# Interface edits in a 75-residue minibinder against a DUF933 domain-containing protein from *Hamiltosporidium*

## The chemical problem

The target site combined two surfaces with different demands. One was a strand, Glu21 to Lys26, whose exposed backbone could pair with a strand from a binder, but whose side chains alternated between charged and hydrophobic. Beside it lay a greasy patch formed by Phe15, Val17, Val22, Tyr56, Leu59 and Ile88. A binder therefore had to match charges along the strand and bury hydrophobic side chains next to it.

Target sequence: MVRMGCGVLDLITYFTVGKDEVRSWKIRNKTLLPQAGGVIHTDFEKYFVAAEVFNYKDLHELGSEVEVRKKGKCYTKGKMYVVEDGDIIHFKFNAPKGGGGGKK

Starting binder sequence: DDEIVKRLENLPVVKRFKEKFPGVKSLTIREDDDENLRLKATYPPDDPDKDKIIIALLDLSIPLMEAAKEIRARQ

In the starting design, strand 2 of the binder lay along the target strand, while helix 3 covered the greasy patch. All structures here are computed, and the binding changes reflect a structure prediction model's score for each variant's interface; nothing was measured.

Each mutant was built on the baseline, meaning the best design up to that point.

## Leucine 57 to phenylalanine, methionine 65 to glutamate

Both edits lay on helix 3. Leu57 packed on target Val22, and Met65 on target Thr13, Phe15 and Ser24.

Following this pair of edits, the complex with the target was predicted to be more stable, and the mutant became the baseline. Phe57 reached target Phe15, Val22 and Arg23, and Glu65 formed a salt bridge with target Lys26. The binder also shifted, so that the backbone of Leu39 now paired with target Ser24 instead of Val22. A broader aromatic surface and a matched charge plausibly both helped, but they were not tested apart.

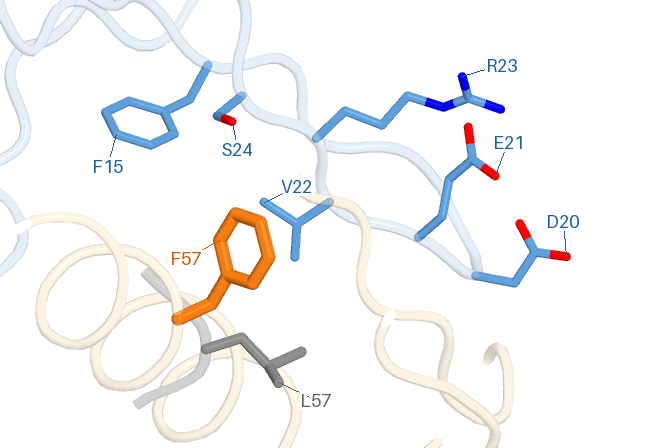
Leucine 57 to phenylalanine, with the old side chain in gray, the new one in orange and target residues, including Phe15, Val22 and Arg23, in blue. Here and below, any dashes link polar atoms that lie close in one sampled model; the text goes by what most predictions agree on, which may be fewer bonds.

## Arginine 38 to glutamine, isoleucine 55 to leucine, leucine 58 to glutamate

In the shifted baseline, Arg38 on strand 2 packed on target Trp25. On helix 3, Ile55 packed on target Leu59, His60 and Gly63, and Leu58 on Phe15, Tyr56 and Ile88.

Relative to the baseline, predicted binding deteriorated, and the baseline stayed in place. Gln38 lost Trp25 and made only slight contact with Ser24. Leu55 exchanged Gly63 for Tyr56, and Glu58 no longer reached Ile88. A charged side chain in the greasy patch is a likely contributor, though the three edits were not separated.

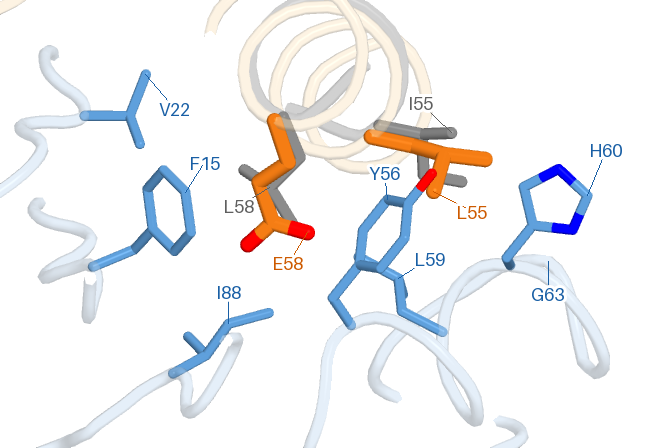
Leucine 58 to glutamate and isoleucine 55 to leucine, near target Phe15, Tyr56, Leu59, His60 and Ile88.

## Tyrosine 43 to phenylalanine, isoleucine 54 to valine, leucine 58 to isoleucine

Tyr43, in the loop after strand 2, packed on target Lys19, Asp20, Glu21 and Val22. Its side chain hydrogen-bonded to the backbone of Gly18 and Glu21, and its own backbone paired with Asp20. On helix 3, Ile54 packed on target Val17 and Val22, and Leu58 on Phe15, Tyr56 and Ile88.

What these edits did to predicted binding, relative to the baseline, was improve it, and the mutant became the new baseline. Phe43 kept the backbone pairing and the packing on Asp20, Glu21 and Val22, but lost the side-chain hydrogen bonds and Lys19. Val54 and Ile58 kept their predecessors' contacts. The contacts do not explain the gain; they suggest only that the tyrosine hydroxyl was dispensable in this combination.

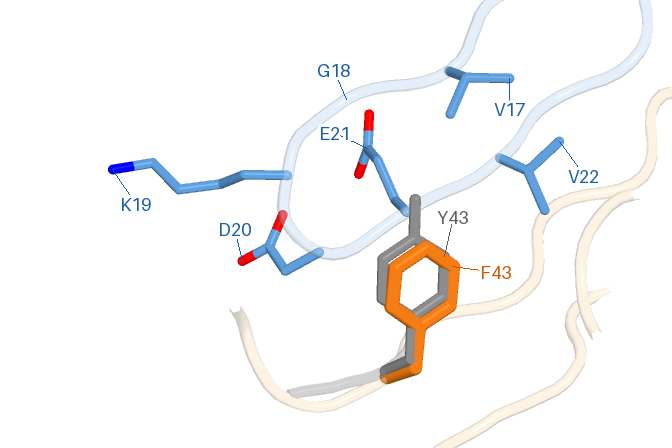
Tyrosine 43 to phenylalanine, near target Gly18, Lys19, Asp20, Glu21 and Val22.

## Asparagine 36 to isoleucine, proline 44 to alanine, phenylalanine 57 to asparagine

Asn36 on strand 2 packed on target Lys26, Pro44 in the loop lightly touched Lys19 and Asp20, and Phe57 on helix 3 packed on Phe15, Val22 and Arg23.

With these edits, predicted binding weakened severely, and the baseline was retained. The model could not place the mutant reliably on the target, so no new contacts can be described. Polar asparagine is probably a poor substitute for an aromatic ring beside Phe15 and Val22, but the other two edits may share the blame.

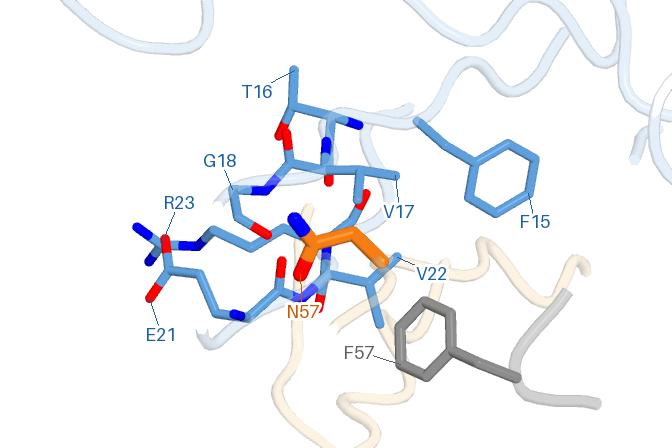
Phenylalanine 57 to asparagine, laid onto the earlier design's pose, near target Phe15, Val22 and Arg23.

## Phenylalanine 43 to methionine, proline 44 to tyrosine, isoleucine 58 to leucine

Phe43 paired through its backbone with target Asp20 and packed on Asp20, Glu21 and Val22. Pro44 lightly touched Lys19 and Asp20. Ile58 packed on Phe15, Tyr56 and Ile88.

Introduced into this binder, the three edits strongly impaired predicted binding, and the baseline did not change. No dependable docked arrangement emerged. Leucine had occupied position 58 in an earlier baseline with the same contacts, so the two loop edits seem the likelier cause, though this was not isolated.

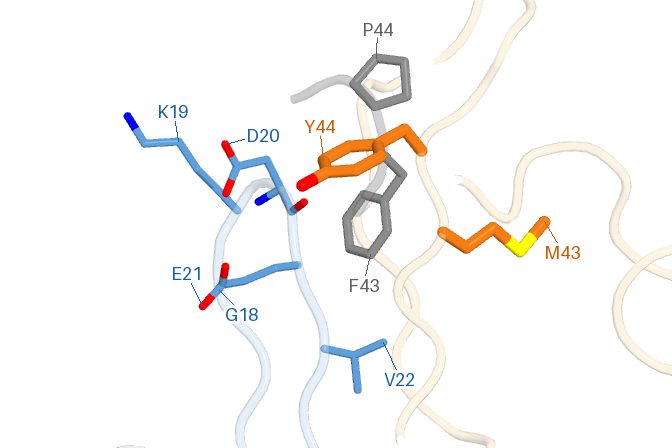
Phenylalanine 43 to methionine and proline 44 to tyrosine, laid onto the earlier design's pose, near target Lys19, Asp20, Glu21 and Val22.

## Lysine 18 to leucine, glutamate 19 to arginine

Both residues sat on helix 2 of the binder, and neither held a steady contact with the target.

The predicted effect on the binder's hold on the target was much looser, and the baseline stood. The docked position became unreliable. Target contacts cannot explain this. An effect on the binder's own fold is possible, but nothing here shows one.

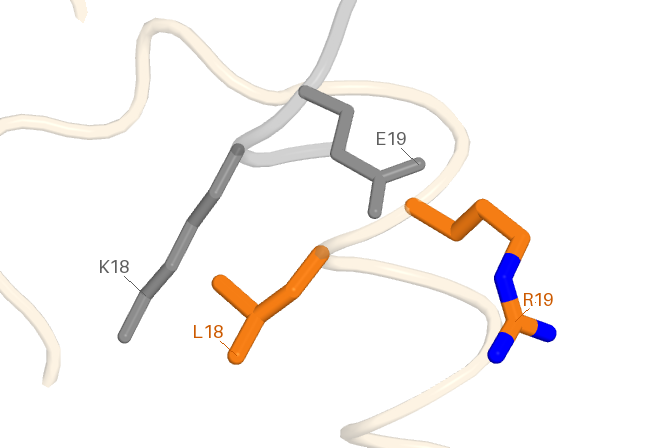
Lysine 18 to leucine and glutamate 19 to arginine, laid onto the earlier design's pose, with no target residue close enough to draw.

## Arginine 38 to isoleucine, leucine 39 to phenylalanine, alanine 41 to arginine

All three lay on strand 2. Arg38 packed on target Trp25, while Leu39 and Ala41 paired through their backbones with Ser24 and Val22.

Following these edits, the complex with the target was predicted to be far less stable, and the baseline was kept. The backbone pairings survived. Phe39 added packing on Ser24, Arg41 added packing on Val22, and Lys40 gained a salt bridge with Glu21. Ile38, however, made only slight contact with Ser24. Losing the long arginine from Trp25 may have mattered, as it may have with glutamine, but the edits were not separated.

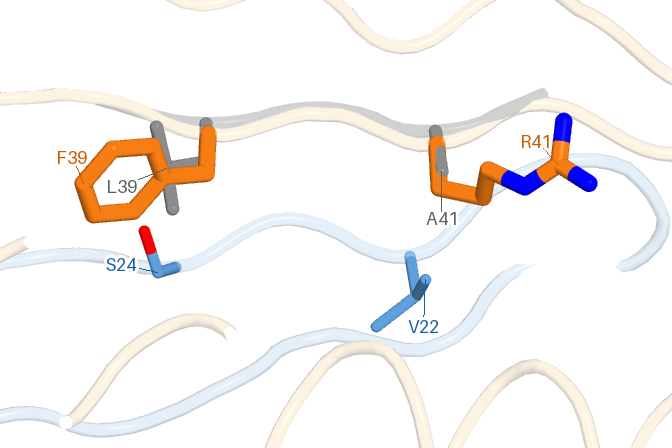
Leucine 39 to phenylalanine and alanine 41 to arginine, near target Val22 and Ser24.

## Glutamate 9 to arginine, lysine 20 to arginine

Glu9 on helix 1 and Lys20 on helix 2 had no steady contact with the target.

Relative to the baseline, predicted binding persisted essentially unchanged, so the baseline carried on. Neither arginine gained a steady target contact, which fits the flat result.

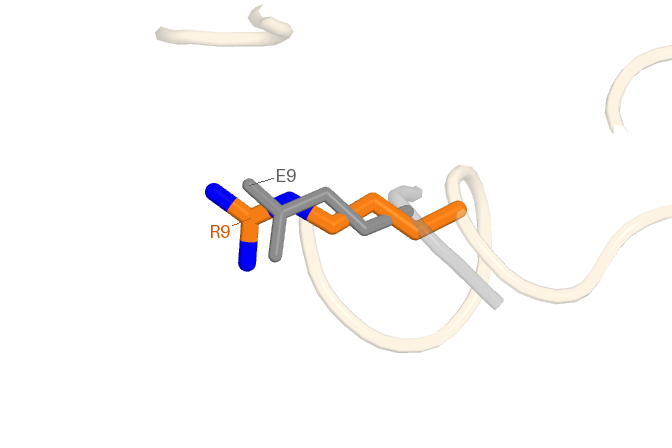
Glutamate 9 to arginine, with no target residue close enough to draw.

## Lysine 40 to tryptophan, aspartate 51 to lysine, aspartate 59 to tryptophan

Lys40 on strand 2 packed on target Arg23 despite their like charges. On helix 3, Asp51 packed on Ser64 and its side chain hydrogen-bonded to the backbone of Glu65, while Asp59 hydrogen-bonded to Tyr56.

What these edits did to predicted binding, relative to the baseline, was reduce it greatly, and the baseline remained. The mutant had no reliable docked position. The loss of two carboxylates that had made hydrogen bonds is a plausible cause, not an isolated one.

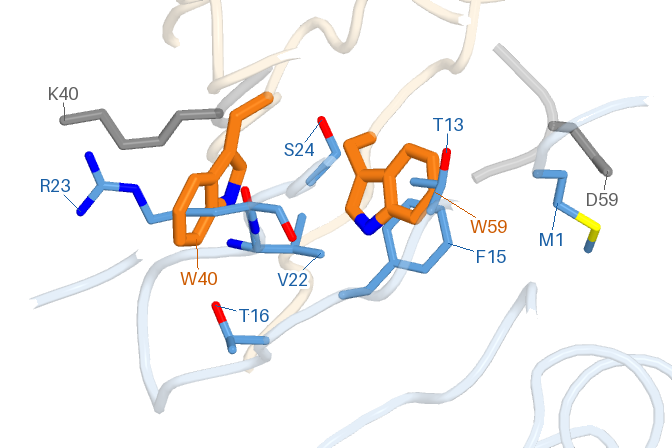
Lysine 40 to tryptophan and aspartate 59 to tryptophan, laid onto the earlier design's pose, near target Met1, Phe15, Arg23 and Ser24.

## Serine 26 to threonine, proline 44 to alanine

Ser26 on strand 1 of the binder had no steady target contact, and Pro44 only lightly touched target Lys19 and Asp20.

With this pair, predicted binding weakened greatly, and the baseline was unaltered. The model again gave no trustworthy placement. Such slight contacts do not account for so large a loss. Proline restricts the backbone, so alanine may have loosened the loop, but threonine 26 cannot be excluded.

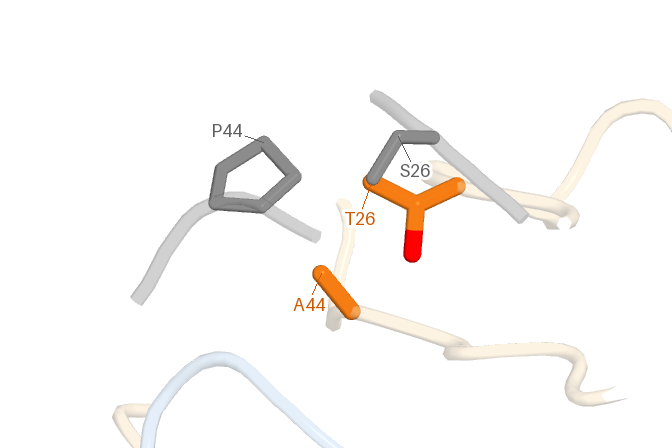
Proline 44 to alanine and serine 26 to threonine, laid onto the earlier design's pose, with no target residue close enough to draw.

## Lysine 40 to arginine, isoleucine 62 to arginine

Lys40 packed on target Arg23, and Ile62 on helix 3 packed on target Met1.

Introduced into this binder, the two edits had almost no predicted effect on binding to the target, and the baseline was kept. Arg40 still packed on Arg23 and added a salt bridge with Glu21, while Arg62 lost Met1. The new charge pairing may have offset the lost hydrophobic contact.

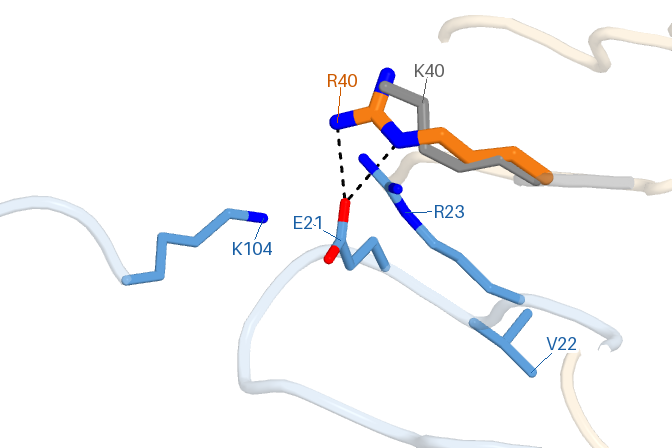
Lysine 40 to arginine, near target Glu21, Val22 and Arg23.

## Leucine 37 to serine, isoleucine 58 to leucine, glutamate 66 to aspartate

Leu37 on strand 2 lightly touched target Ser24 and Lys26. Ile58 packed on Phe15, Tyr56 and Ile88, and Glu66 on helix 3 had no steady target contact.

The predicted effect on the binder's hold was much looser, and the baseline held its place. Yet Ser37 packed on Trp25, Leu58 kept all three of its partners, Pro45 packed on Lys19, and Asp59 hydrogen-bonded to His60. These contacts do not explain the loss.

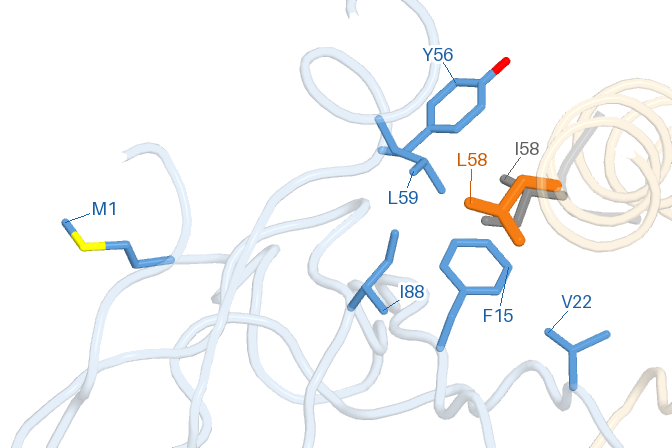
Isoleucine 58 to leucine, near target Phe15, Tyr56 and Ile88.

## Phenylalanine 43 to methionine, aspartate 46 to arginine, isoleucine 58 to threonine

Phe43 packed on target Asp20, Glu21 and Val22 and paired through its backbone with Asp20. Asp46, in the same loop, lightly touched Lys19, and Ile58 packed on Phe15, Tyr56 and Ile88.

Following these edits, the complex was predicted to be far less stable, and the baseline was unchanged. No reliable placement was found. Arginine 46 would bring a positive charge towards Lys19, one possible cause among three edits.

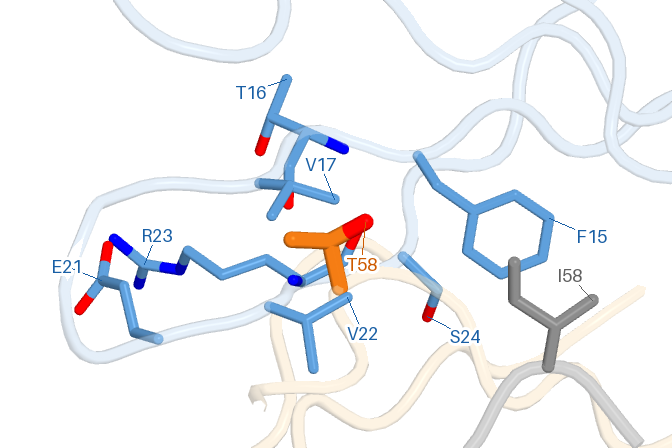
Isoleucine 58 to threonine, laid onto the earlier design's pose, near target Phe15, Val17 and Val22.

## Threonine 42 to tyrosine, phenylalanine 43 to asparagine, phenylalanine 57 to valine

Thr42, at the end of strand 2, lightly touched target Asp20 and Glu21. Phe43 packed on Asp20, Glu21 and Val22, and Phe57 on Phe15, Val22 and Arg23.

Relative to the baseline, predicted binding deteriorated sharply, and the baseline persisted. The docked position was not dependable. Two aromatic side chains that both packed on Val22 had been replaced, which probably weakened hydrophobic cover there, although tyrosine 42 may also have contributed.

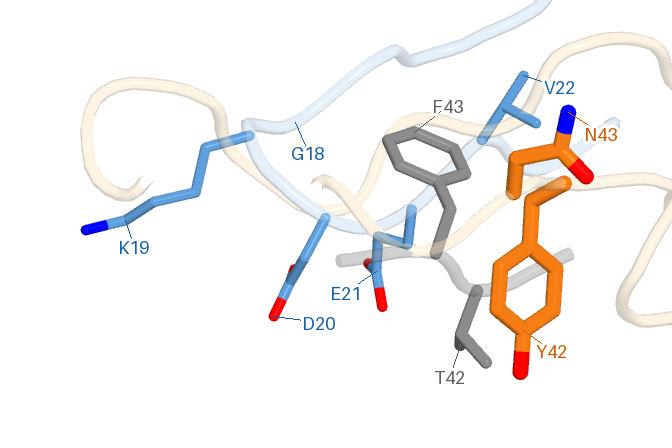
Phenylalanine 43 to asparagine and threonine 42 to tyrosine, laid onto the earlier design's pose, near target Asp20, Glu21 and Val22.

## Leucine 37 to phenylalanine, threonine 42 to alanine, phenylalanine 43 to tryptophan

Leu37 lightly touched target Ser24 and Lys26, and Thr42 lightly touched Asp20 and Glu21. Phe43 paired with Asp20 and packed on Asp20, Glu21 and Val22.

What these edits did to predicted binding, relative to the baseline, was reduce it heavily, and the baseline stayed. The model found no reliable placement. Tryptophan is larger than phenylalanine and may not have fitted at position 43, but the edits were tested only together.

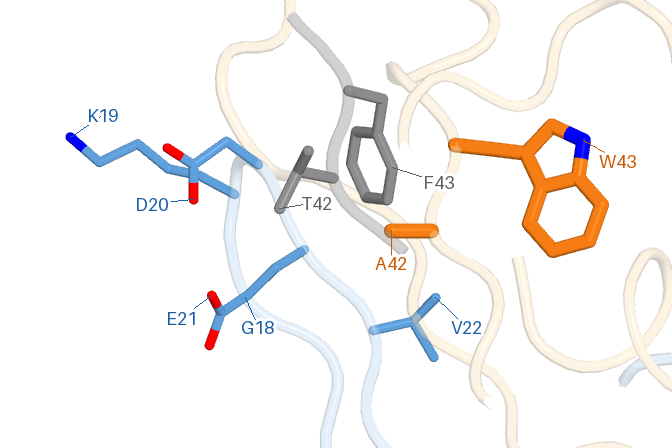
Phenylalanine 43 to tryptophan and threonine 42 to alanine, laid onto the earlier design's pose, near target Asp20, Glu21 and Val22.

## Leucine 37 to lysine, lysine 40 to isoleucine, alanine 41 to lysine

Leu37 lightly touched target Ser24 and Lys26, Lys40 packed on Arg23, and the backbone of Ala41 paired with Val22.

With these edits, predicted binding weakened drastically, and the baseline was not replaced. No dependable docked arrangement resulted. Lysine 37 would place a positive charge near Lys26, a possible but unisolated cause.

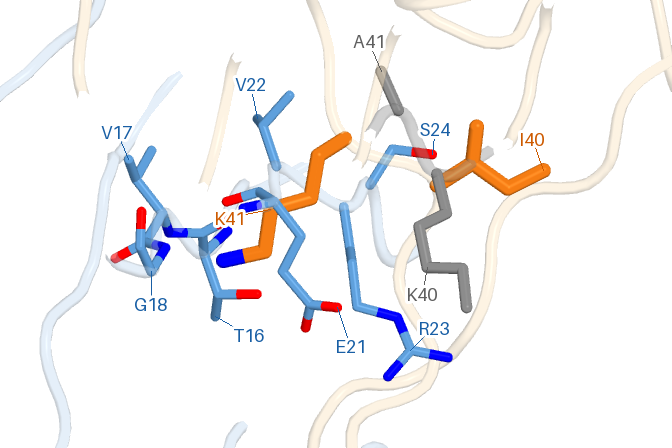
Lysine 40 to isoleucine and alanine 41 to lysine, laid onto the earlier design's pose, near target Glu21, Val22, Arg23 and Ser24.

## The best design

The best-ranked design was the mutant carrying phenylalanine 43, valine 54 and isoleucine 58 on top of phenylalanine 57 and glutamate 65. It was predicted to bind better than the starting design.

Final binder sequence: DDEIVKRLENLPVVKRFKEKFPGVKSLTIREDDDENLRLKATFPPDDPDKDKIVIAFIDLSIPLEEAAKEIRARQ

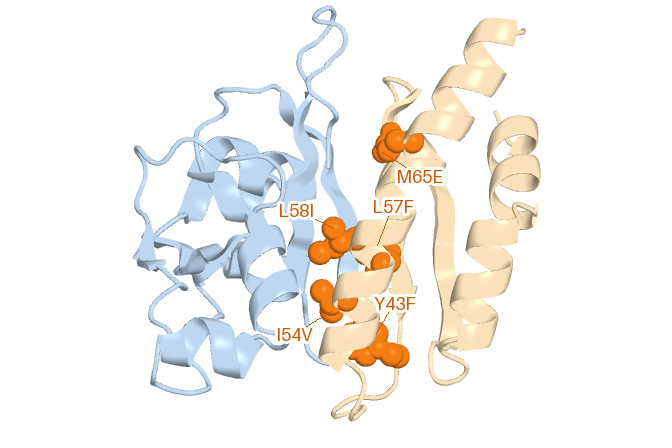
The whole final complex, with the target in pale blue, the binder in pale orange and the side chains that differ from the start as orange spheres.

## What this target wants from a binder

The predictions favored a strand laid along target residues 20 to 24, with backbone pairing from positions 39, 41 and 43, and a helix covering the greasy patch. Pairing alone was not enough: one mutant kept it and still fell far behind.

On the helix, positions 54, 57 and 58 favored hydrophobic side chains: valine at 54, phenylalanine at 57, and isoleucine at 58. Glutamate or threonine at 58, and asparagine or valine at 57, appeared only in losing combinations. Leucine at 58 is harder to judge, since it served in an earlier baseline but also appeared in two losing mutants. Isoleucine at 55 is best kept, as leucine there was tried only in a losing group.

Charge and polarity mattered at the edges. Glutamate 65 suited Lys26, and aspartates 51 and 59 made hydrogen bonds worth keeping. Arginine 38 covered Trp25, and both replacements sat in losing mutants. Position 40 seemed to accept lysine or arginine, whereas tryptophan and isoleucine there accompanied large losses.

In the loop, phenylalanine 43 was favored over methionine, asparagine and tryptophan, and proline 44 is best left alone, though every one of those edits was tested in company. The same caution applies to leucine 37. Distance from the target was no guarantee of safety: edits at positions 9 and 20 were neutral, but the pair at 18 and 19 was predicted to be very costly, for reasons the contacts do not reveal.